A leucine on a beta strand is the landmark of this site, offering a binder both a hydrophobic side chain to lean on and a backbone open to hydrogen bonding. It belongs to the target, an FeS cluster biogenesis domain-containing protein from Enterococcus. Every structure described here is predicted, and every effect is a computed assessment of the interface rather than a measurement.

Target sequence: MYLEIADELKPRFEDYLKDSVVVLDLDDGVGKYTKVGFCSLDISFRFLVLRKDQDRSDYQAPLESNVGELFVKEHSVIHLDEKMKLEFDAPRGLTKLKGTSGLIDGNVQIIDLREQ

Starting design, a 64-residue minibinder: GAKVRELLGKLELAAEKIRFTSAKIKKAKENPDKVPPEILAKFKKQRAKAIRKYYDVLRALRAQ

Computed backbone of the complex, before any changes:
């Protein structure tokens, strides 16, 4: 499973990975970082930036990328594709996650949790 | 103008989401032992939402 991060986004991810762990989180109502009030039918993806000493026990499956190793929940793999691209839509200010079959998520957030 | 370009972008996103969820539904039906019924149901609901969005945007474009 591989994620190609577009050139516009690479410096941000490279900077995070210098001293942090980055996970791709499917917010499906399961796990430590689930939003309060989550409805299990509302599935969305987020990148979470974590300190290396933060609990990431839910994120054990490797996700290789052109910026380094990231992680996902094993349960999330079924919602993803083997080859994925993270694109930035500058006119709309949106970060999009695409797979080989189409658009996985049209508005992916990057959330810094290192101070929690 | 700017409004039409915005709506065309939204239409494209909805269409791409329909394609993705359609492919996932097809794969789930071809591999029932690997995809729990609740996951298939989630893809079906995502696809239905994307279809509604597609037609909402199309209606807005026709009003331009």
């Amino acid at each position: 499973m591989y994620l190609e991060i577009a050139d516009e986004l690479k410096p941000r991810f490279e900077d995070y990975l210098k001293d942090s762990v980055v996970v791709l989180d499917l917010d499906d109502g399961v796990g430590k970082y689930t939003k309060v009030g989550f409805c299990s039918l509302d599935i969305s993806f987020r990148f979470l930036v974590l300190r290396k000493d933060q609990d990431r026990s839910d994120y054990q499956a490797p996700l290789e990328s052109n910026v380094g190793e990231l992680f996902v929940k094993e349960h999330s793999v079924i919602h993803l594709d083997e080859k994925m691209k993270l694109e930035f839509d500058a006119p709309r200010g949106l970060t999009k996650l695409k797979g080989t079959s189409g658009l996985i998520d049209g508005n992916v957030q990057i959330i810094d949790l290192r101070e929690q | 103008g700017a409004k039409v370009r915005e709506l065309l972008g939204k239409l494209e996103l909805a269409a791409e989401k329909i394609r993705f969820t359609s492919a996932k539904i097809k794969k789930a039906k071809e591999n029932p032992d690997k995809v729990p019924p609740e996951i298939l149901a989630k893809f079906k609901k995502q696809r239905a939402k994307a279809i509604r969005k597609y037609y909402d945007v199309l209606r807005a474009l026709r009003a331009q």

The landmark is target L103. The binder's first helix lays L13, E16, K17 and F20 against it, while the second helix reaches target I78 and H79, both helical, and the loop residue L41. Each trial makes one change to the running best, which at first is the starting design.

Trial 1 makes the change I39→T in the binder's second helix, where the isoleucine rests against target I78 and H79. Computed binding goes down, and I39 stays. The variant cannot be placed reliably on the target, so its contacts are unknown. Threonine keeps the branched shape of isoleucine but is shorter and carries a hydroxyl, which probably makes it a poorer partner for the hydrocarbon of I78.

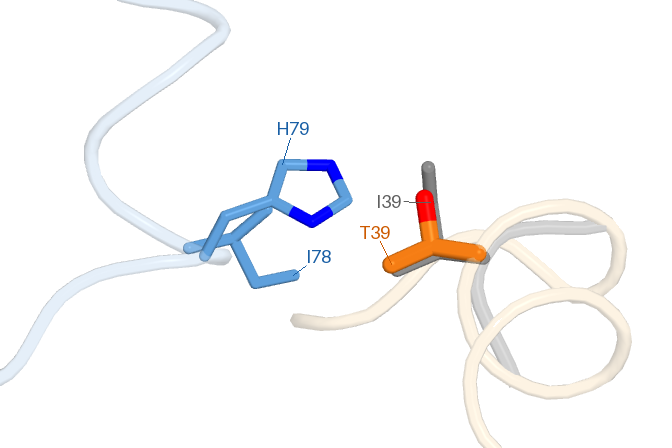
Binder I39→T overlaid on the earlier pose, with the old side chain in gray, the new one in orange, and target I78 and H79 in blue. Dashes in these pictures mark polar contacts in a single prediction; some don't hold up in repeat predictions, and the text doesn't count them.

One helical turn along, binder F43 lies against target H79, and trial 2 tests F43→L. The variant scores far below the running best and is dropped. No dependable bound structure emerges. Since leucine is also hydrophobic, the result suggests that the size or flat face of the phenyl ring matters beside the histidine.

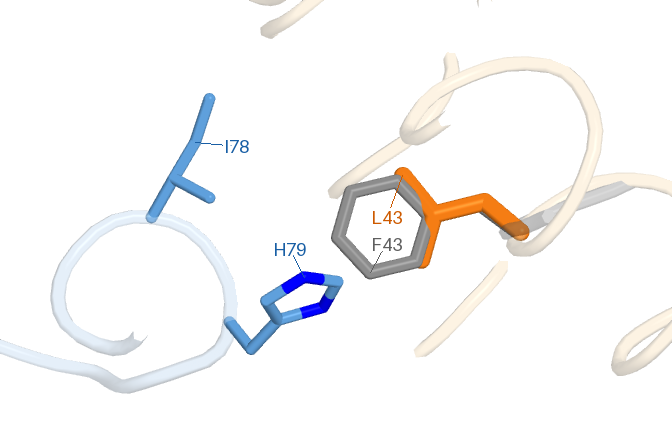
Binder F43→L overlaid on the earlier pose, beside target I78 and H79.

Trial 3 moves to the binder's first helix with K17→D. The lysine touches target L103 and donates a hydrogen bond to the backbone of I104. Predicted affinity decreases sharply, so K17 remains. The variant's position is uncertain, but chemistry offers a likely reason: aspartate is much shorter, and its carboxylate has no hydrogen to give to a backbone carbonyl.

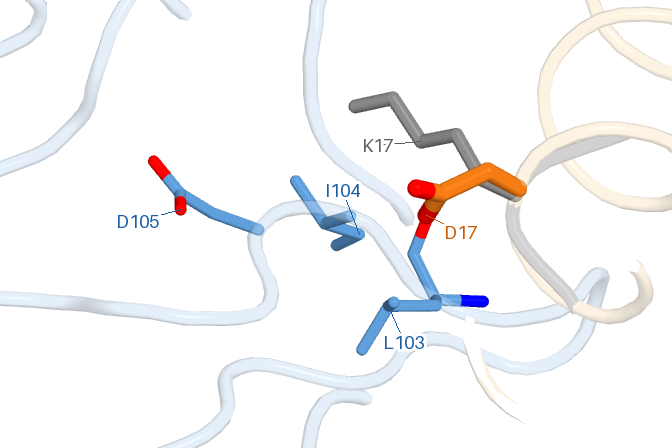
Binder K17→D superimposed on the earlier pose, with target L103, I104 and D105.

In trial 4 the change is K45→H, at a second-helix lysine that leans on target L41. The modelled interaction gets much stronger, and this variant becomes the running best. H45 keeps the contact with L41 and adds a hydrogen bond to target D42. Elsewhere, binder Q46 settles against target I43, while binder R5 loses a backbone hydrogen bond with target R92. The compact ring appears to suit a loop where hydrophobic and acidic residues sit side by side, since it can pack and hydrogen bond at once.

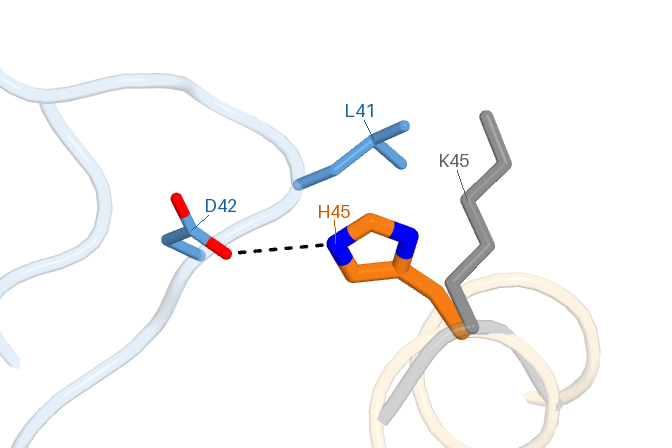
Binder K45→H next to target L41 and D42.

With H45 in place, trial 5 introduces E16→R. The binder's glutamate forms a salt bridge with target K98, lies against L103 and shares a backbone-to-backbone hydrogen bond with that leucine. The change is predicted to impair binding severely and is not kept. There is no trustworthy pose to inspect, though reversing the charge would be expected to turn attraction to K98 into repulsion.

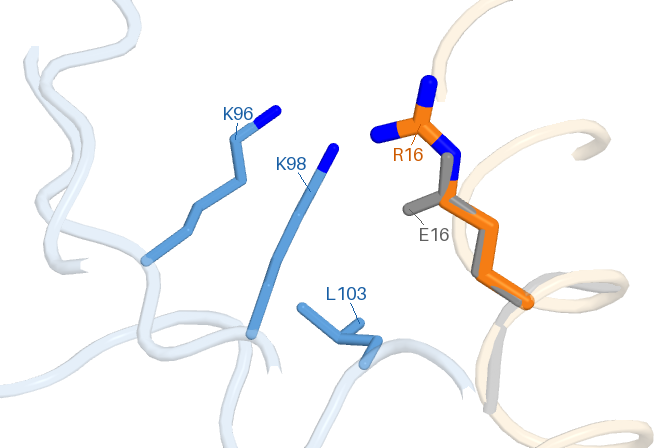
Binder E16→R overlaid on the earlier pose, with target K96, K98 and L103.

Trial 6 tries F43→S, replacing the binder ring that meets target H79 with a small polar group. Computed binding goes down steeply, leaving the running best as it is. The prediction does not settle on a clear arrangement. Serine presumably leaves empty most of the space that the ring fills.

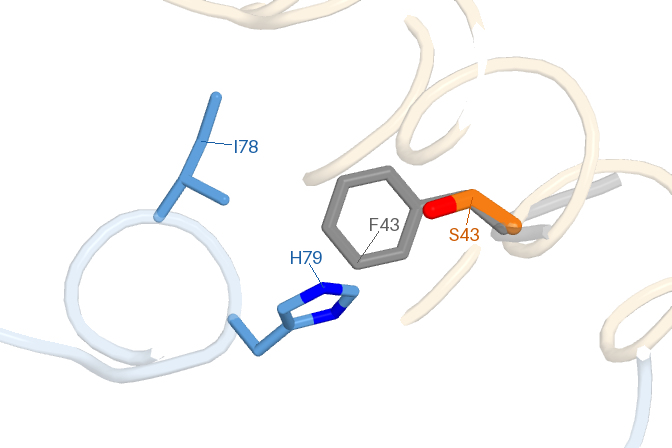
Binder F43→S superimposed on the earlier pose, near target I78 and H79.

Binder R19, in the first helix, only grazes target S101, and trial 7 changes it by R19→S. Predicted affinity increases, and S19 joins H45 in the running best. The new hydroxyl makes a hydrogen bond to the backbone of S101. A short polar side chain seems better matched to this nearby loop than a long arginine, and it has less flexibility to give up on binding.

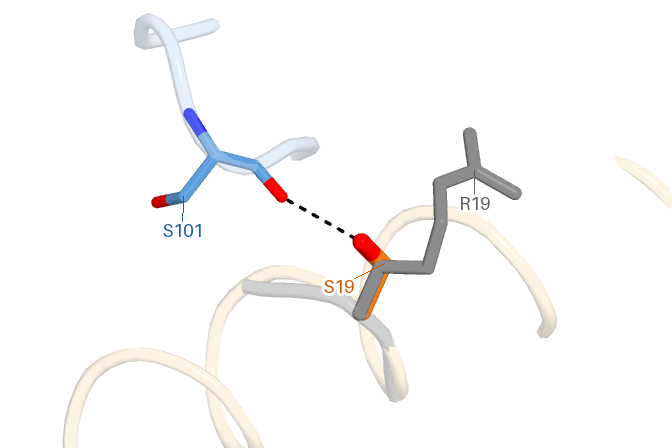
Binder R19→S beside target S101.

Trial 8 makes the change F43→T, at the binder phenylalanine that sits against target H79. This design scores far below the running best and is set aside. Its contacts cannot be read with confidence. Threonine is a little larger than serine, but it probably cannot stand in for a broad ring either, and its branching is generally unfavorable in a helix.

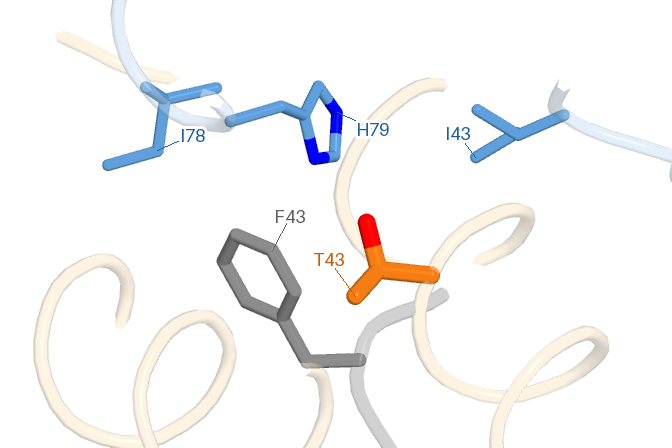
Binder F43→T with target I43, I78 and H79.

In trial 9, K17→H replaces the binder lysine that reaches across target L103 to the backbone of I104. The modelled interaction gets much weaker, and the lysine is retained. No reliable placement is found. Histidine can donate a hydrogen bond, but it may be too short and rigid to deliver one at this spot.

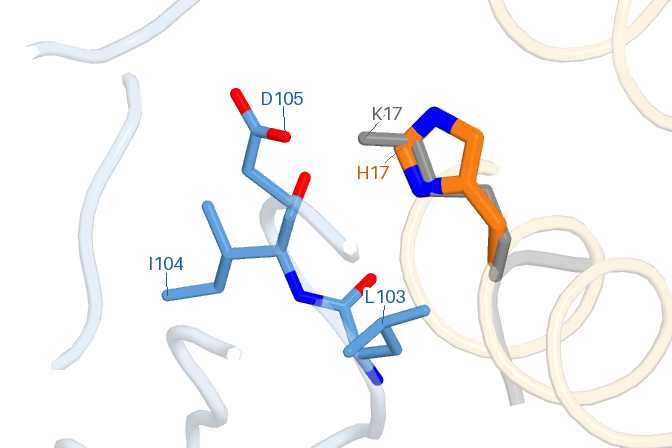
Binder K17→H alongside target L103, I104 and D105.

Trial 10 tests L13→D in the binder's first helix, where the leucine nestles against target K96 and L103. Computed binding goes up, and D13 is carried forward with S19 and H45. The aspartate still touches both residues and now forms salt bridges with target R92 and K96. Binder G9 also gains a backbone hydrogen bond with R92, while binder K17 slips out of contact with L103. Target D89 puts a like charge close by, but the basic neighbors apparently outweigh it. A position that holds a hydrophobic residue can still have charged partners within reach.

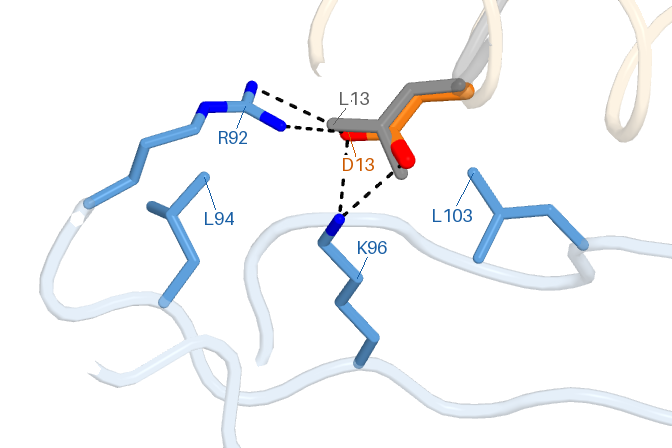
Binder L13→D among target R92, L94, K96 and L103.

Binder K17 now meets the target through its hydrogen bond to the I104 backbone, and trial 11 makes the change K17→W. Predicted affinity decreases greatly, so the change is discarded. How the variant would sit is unresolved. The bulky indole may crowd the strand, and its ring NH is unlikely to land where the lysine's flexible tip does.

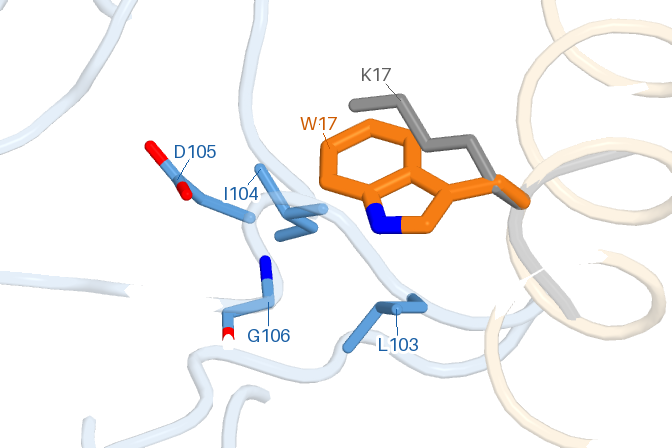
Binder K17→W overlaid on the earlier pose, with target L103, I104, D105 and G106.

Trial 12 examines F20→Y. This first-helix phenylalanine covers target S101, G102, L103 and I104, and its backbone is hydrogen bonded to that of S101. Computed binding is essentially unchanged, and the running best keeps F20. Tyrosine preserves those contacts and adds a hydrogen bond to the backbone of target H79. The new bond may only repay the cost of taking the hydroxyl out of water.

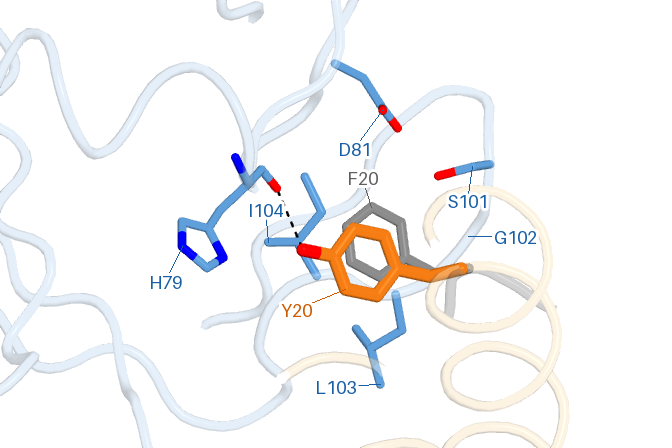
Binder F20→Y with target H79, D81 and the stretch from S101 to I104.

In trial 13, E16→I exchanges the binder glutamate that pairs with target K98, touches G102 and L103, and bonds backbone to backbone with L103. The variant scores far below the running best, and E16 stays. It yields no credible bound model. Isoleucine brings no positive charge to repel K98, so losing the salt bridge is a plausible cause shared with the arginine variant.

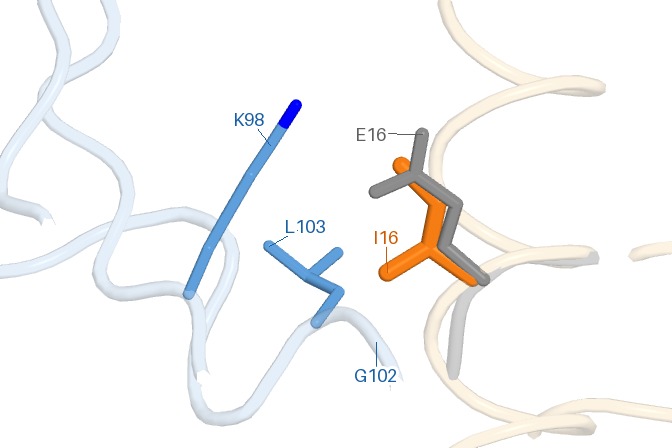
Binder E16→I superimposed on the earlier pose, near target K98, G102 and L103.

Trial 14 applies I39→S to the binder isoleucine that contacts target I78 and H79. The change is predicted to impair binding heavily and is left behind. The binder is modelled in a different pose, with S39 touching target D28 and hydrogen bonding to its side chain and backbone. These bonds belong to another arrangement, so they are not additions to the existing interface. Together with the threonine result, this suggests that hydrophobic bulk here helps seat the second helix.

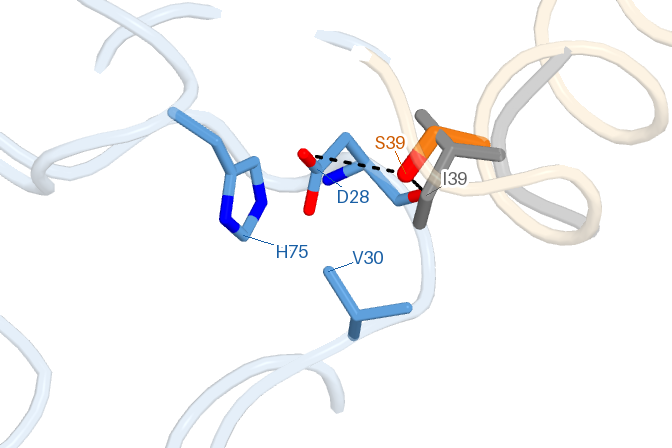
Binder I39→S, with the old binder overlaid on the new pose, near target D28, V30 and H75.

For trial 15 the change is F20→V, at the binder ring spread over target S101 to I104. Computed binding goes down by a wide margin, and F20 is kept. The complex is too uncertain to interpret. Valine, though hydrophobic, probably cannot span the same surface, and its branch next to the backbone may strain the helix.

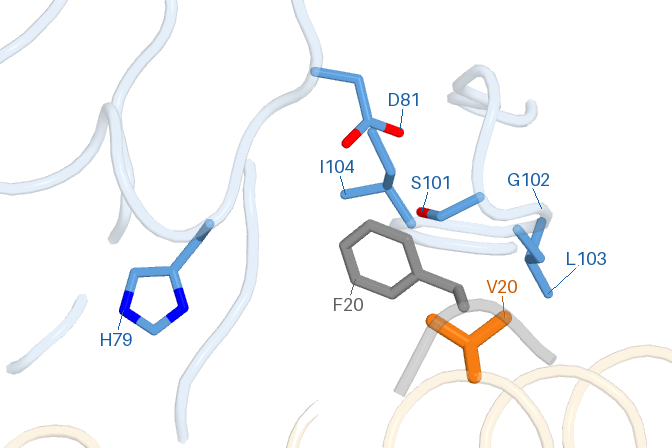
Binder F20→V beside target H79, D81 and S101 through I104.

Trial 16 tries K17→R at the binder lysine bonded to the backbone of target I104. Predicted affinity holds about level, so the running best retains K17. Arginine hydrogen bonds to the backbones of both L103 and I104 and rests on L103, while binder K42 loses its contact with target L41. Unlike aspartate, histidine and tryptophan, it shares lysine's long, flexible, positively charged character, which is probably what the position needs.

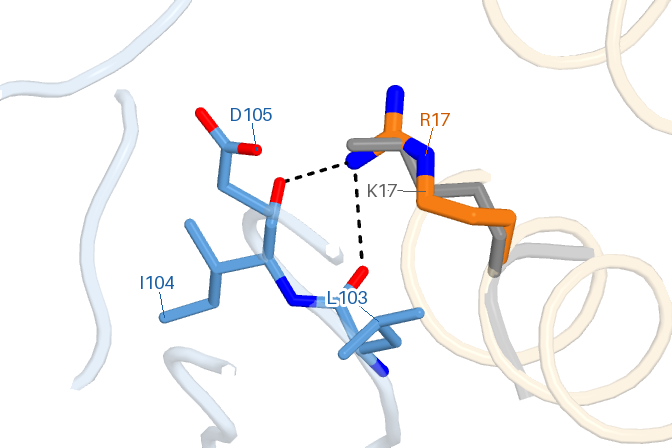
Binder K17→R with target L103, I104 and D105.

In trial 17, F20→S puts a small polar residue in place of the binder ring lying across target S101 to I104. The modelled interaction gets weaker, and the change is not adopted. S20 keeps the backbone bond with S101, touches G102 and hydrogen bonds to the L103 backbone, but the rest of the ring's packing is gone, which likely explains the loss. Serine costs less than valine, perhaps because of that hydrogen bond, so size alone does not order these variants.

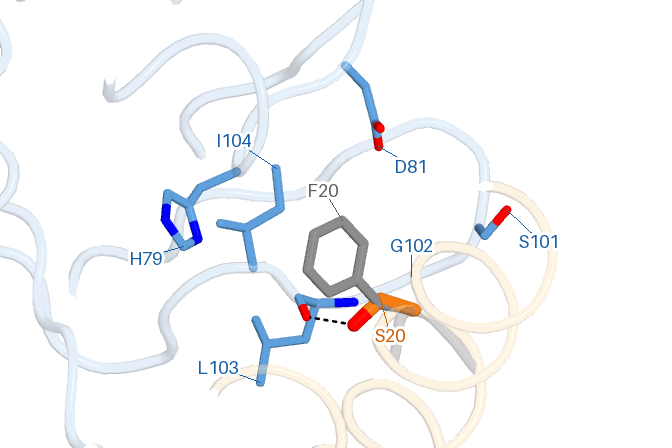
Binder F20→S near target H79, D81 and S101 through I104.

Trial 18 makes the change D13→Q. The binder's aspartate forms salt bridges with target R92 and K96, touches K96 and L103, and lies near D89. Predicted affinity decreases markedly, and D13 stays. Glutamine keeps only the contact with L103, and the backbone hydrogen bond from binder G9 to R92 disappears. The advantage of aspartate therefore seems to come from its charge, which a neutral polar group cannot replace.

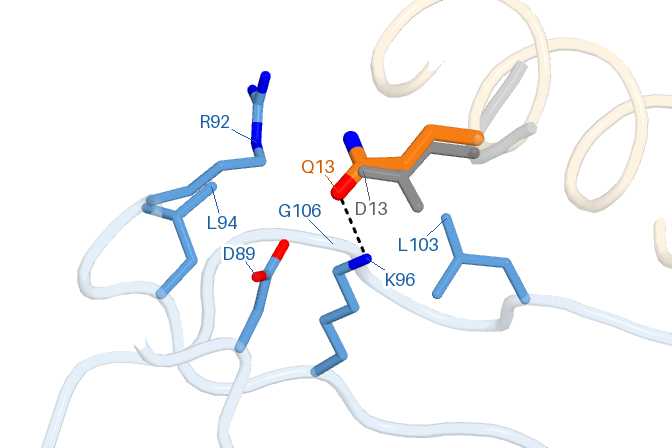
Binder D13→Q among target D89, R92, L94, K96, L103 and G106.

The best design overall is the one from trial 10, which combines L13→D, R19→S and K45→H. Its computed binding is far above that of the start, and its interface is predicted with confidence.

Final sequence: GAKVRELLGKLEDAAEKISFTSAKIKKAKENPDKVPPEILAKFKHQRAKAIRKYYDVLRALRAQ

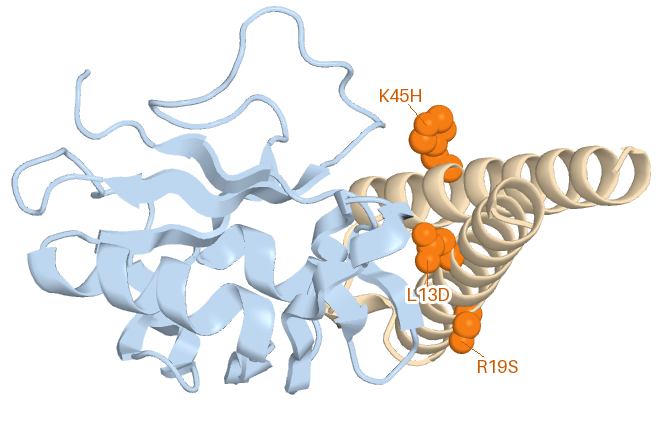
The whole final complex, with the target in pale blue, the binder in pale orange and the side chains that differ from the start as orange spheres.

Against this target, the predictions favor a first helix that matches the charges and backbone around target L103. Binder positions 13 and 16 do best with acidic side chains, aspartate facing target R92 and K96 and glutamate facing K98. Position 17 calls for a long, positively charged donor, either lysine or arginine, to reach the I104 backbone. Position 19 suits a small hydrogen-bonding serine beside target S101, and position 20 an aromatic ring, phenylalanine or tyrosine, over S101 to I104.

On the binder's second helix, they favor hydrophobic isoleucine at 39 against target I78 and H79, phenylalanine at 43 against H79, and histidine at 45 beside target L41 and D42. Other modelled contacts, including the salt bridges from binder K24 to target D81 and from binder K49 to target D42, are untested. The changes to avoid, as far as the predictions go, are removing the negative charge at 13 or 16, putting a short or rigid side chain at 17, and shrinking the hydrophobic residues at 20, 39 or 43.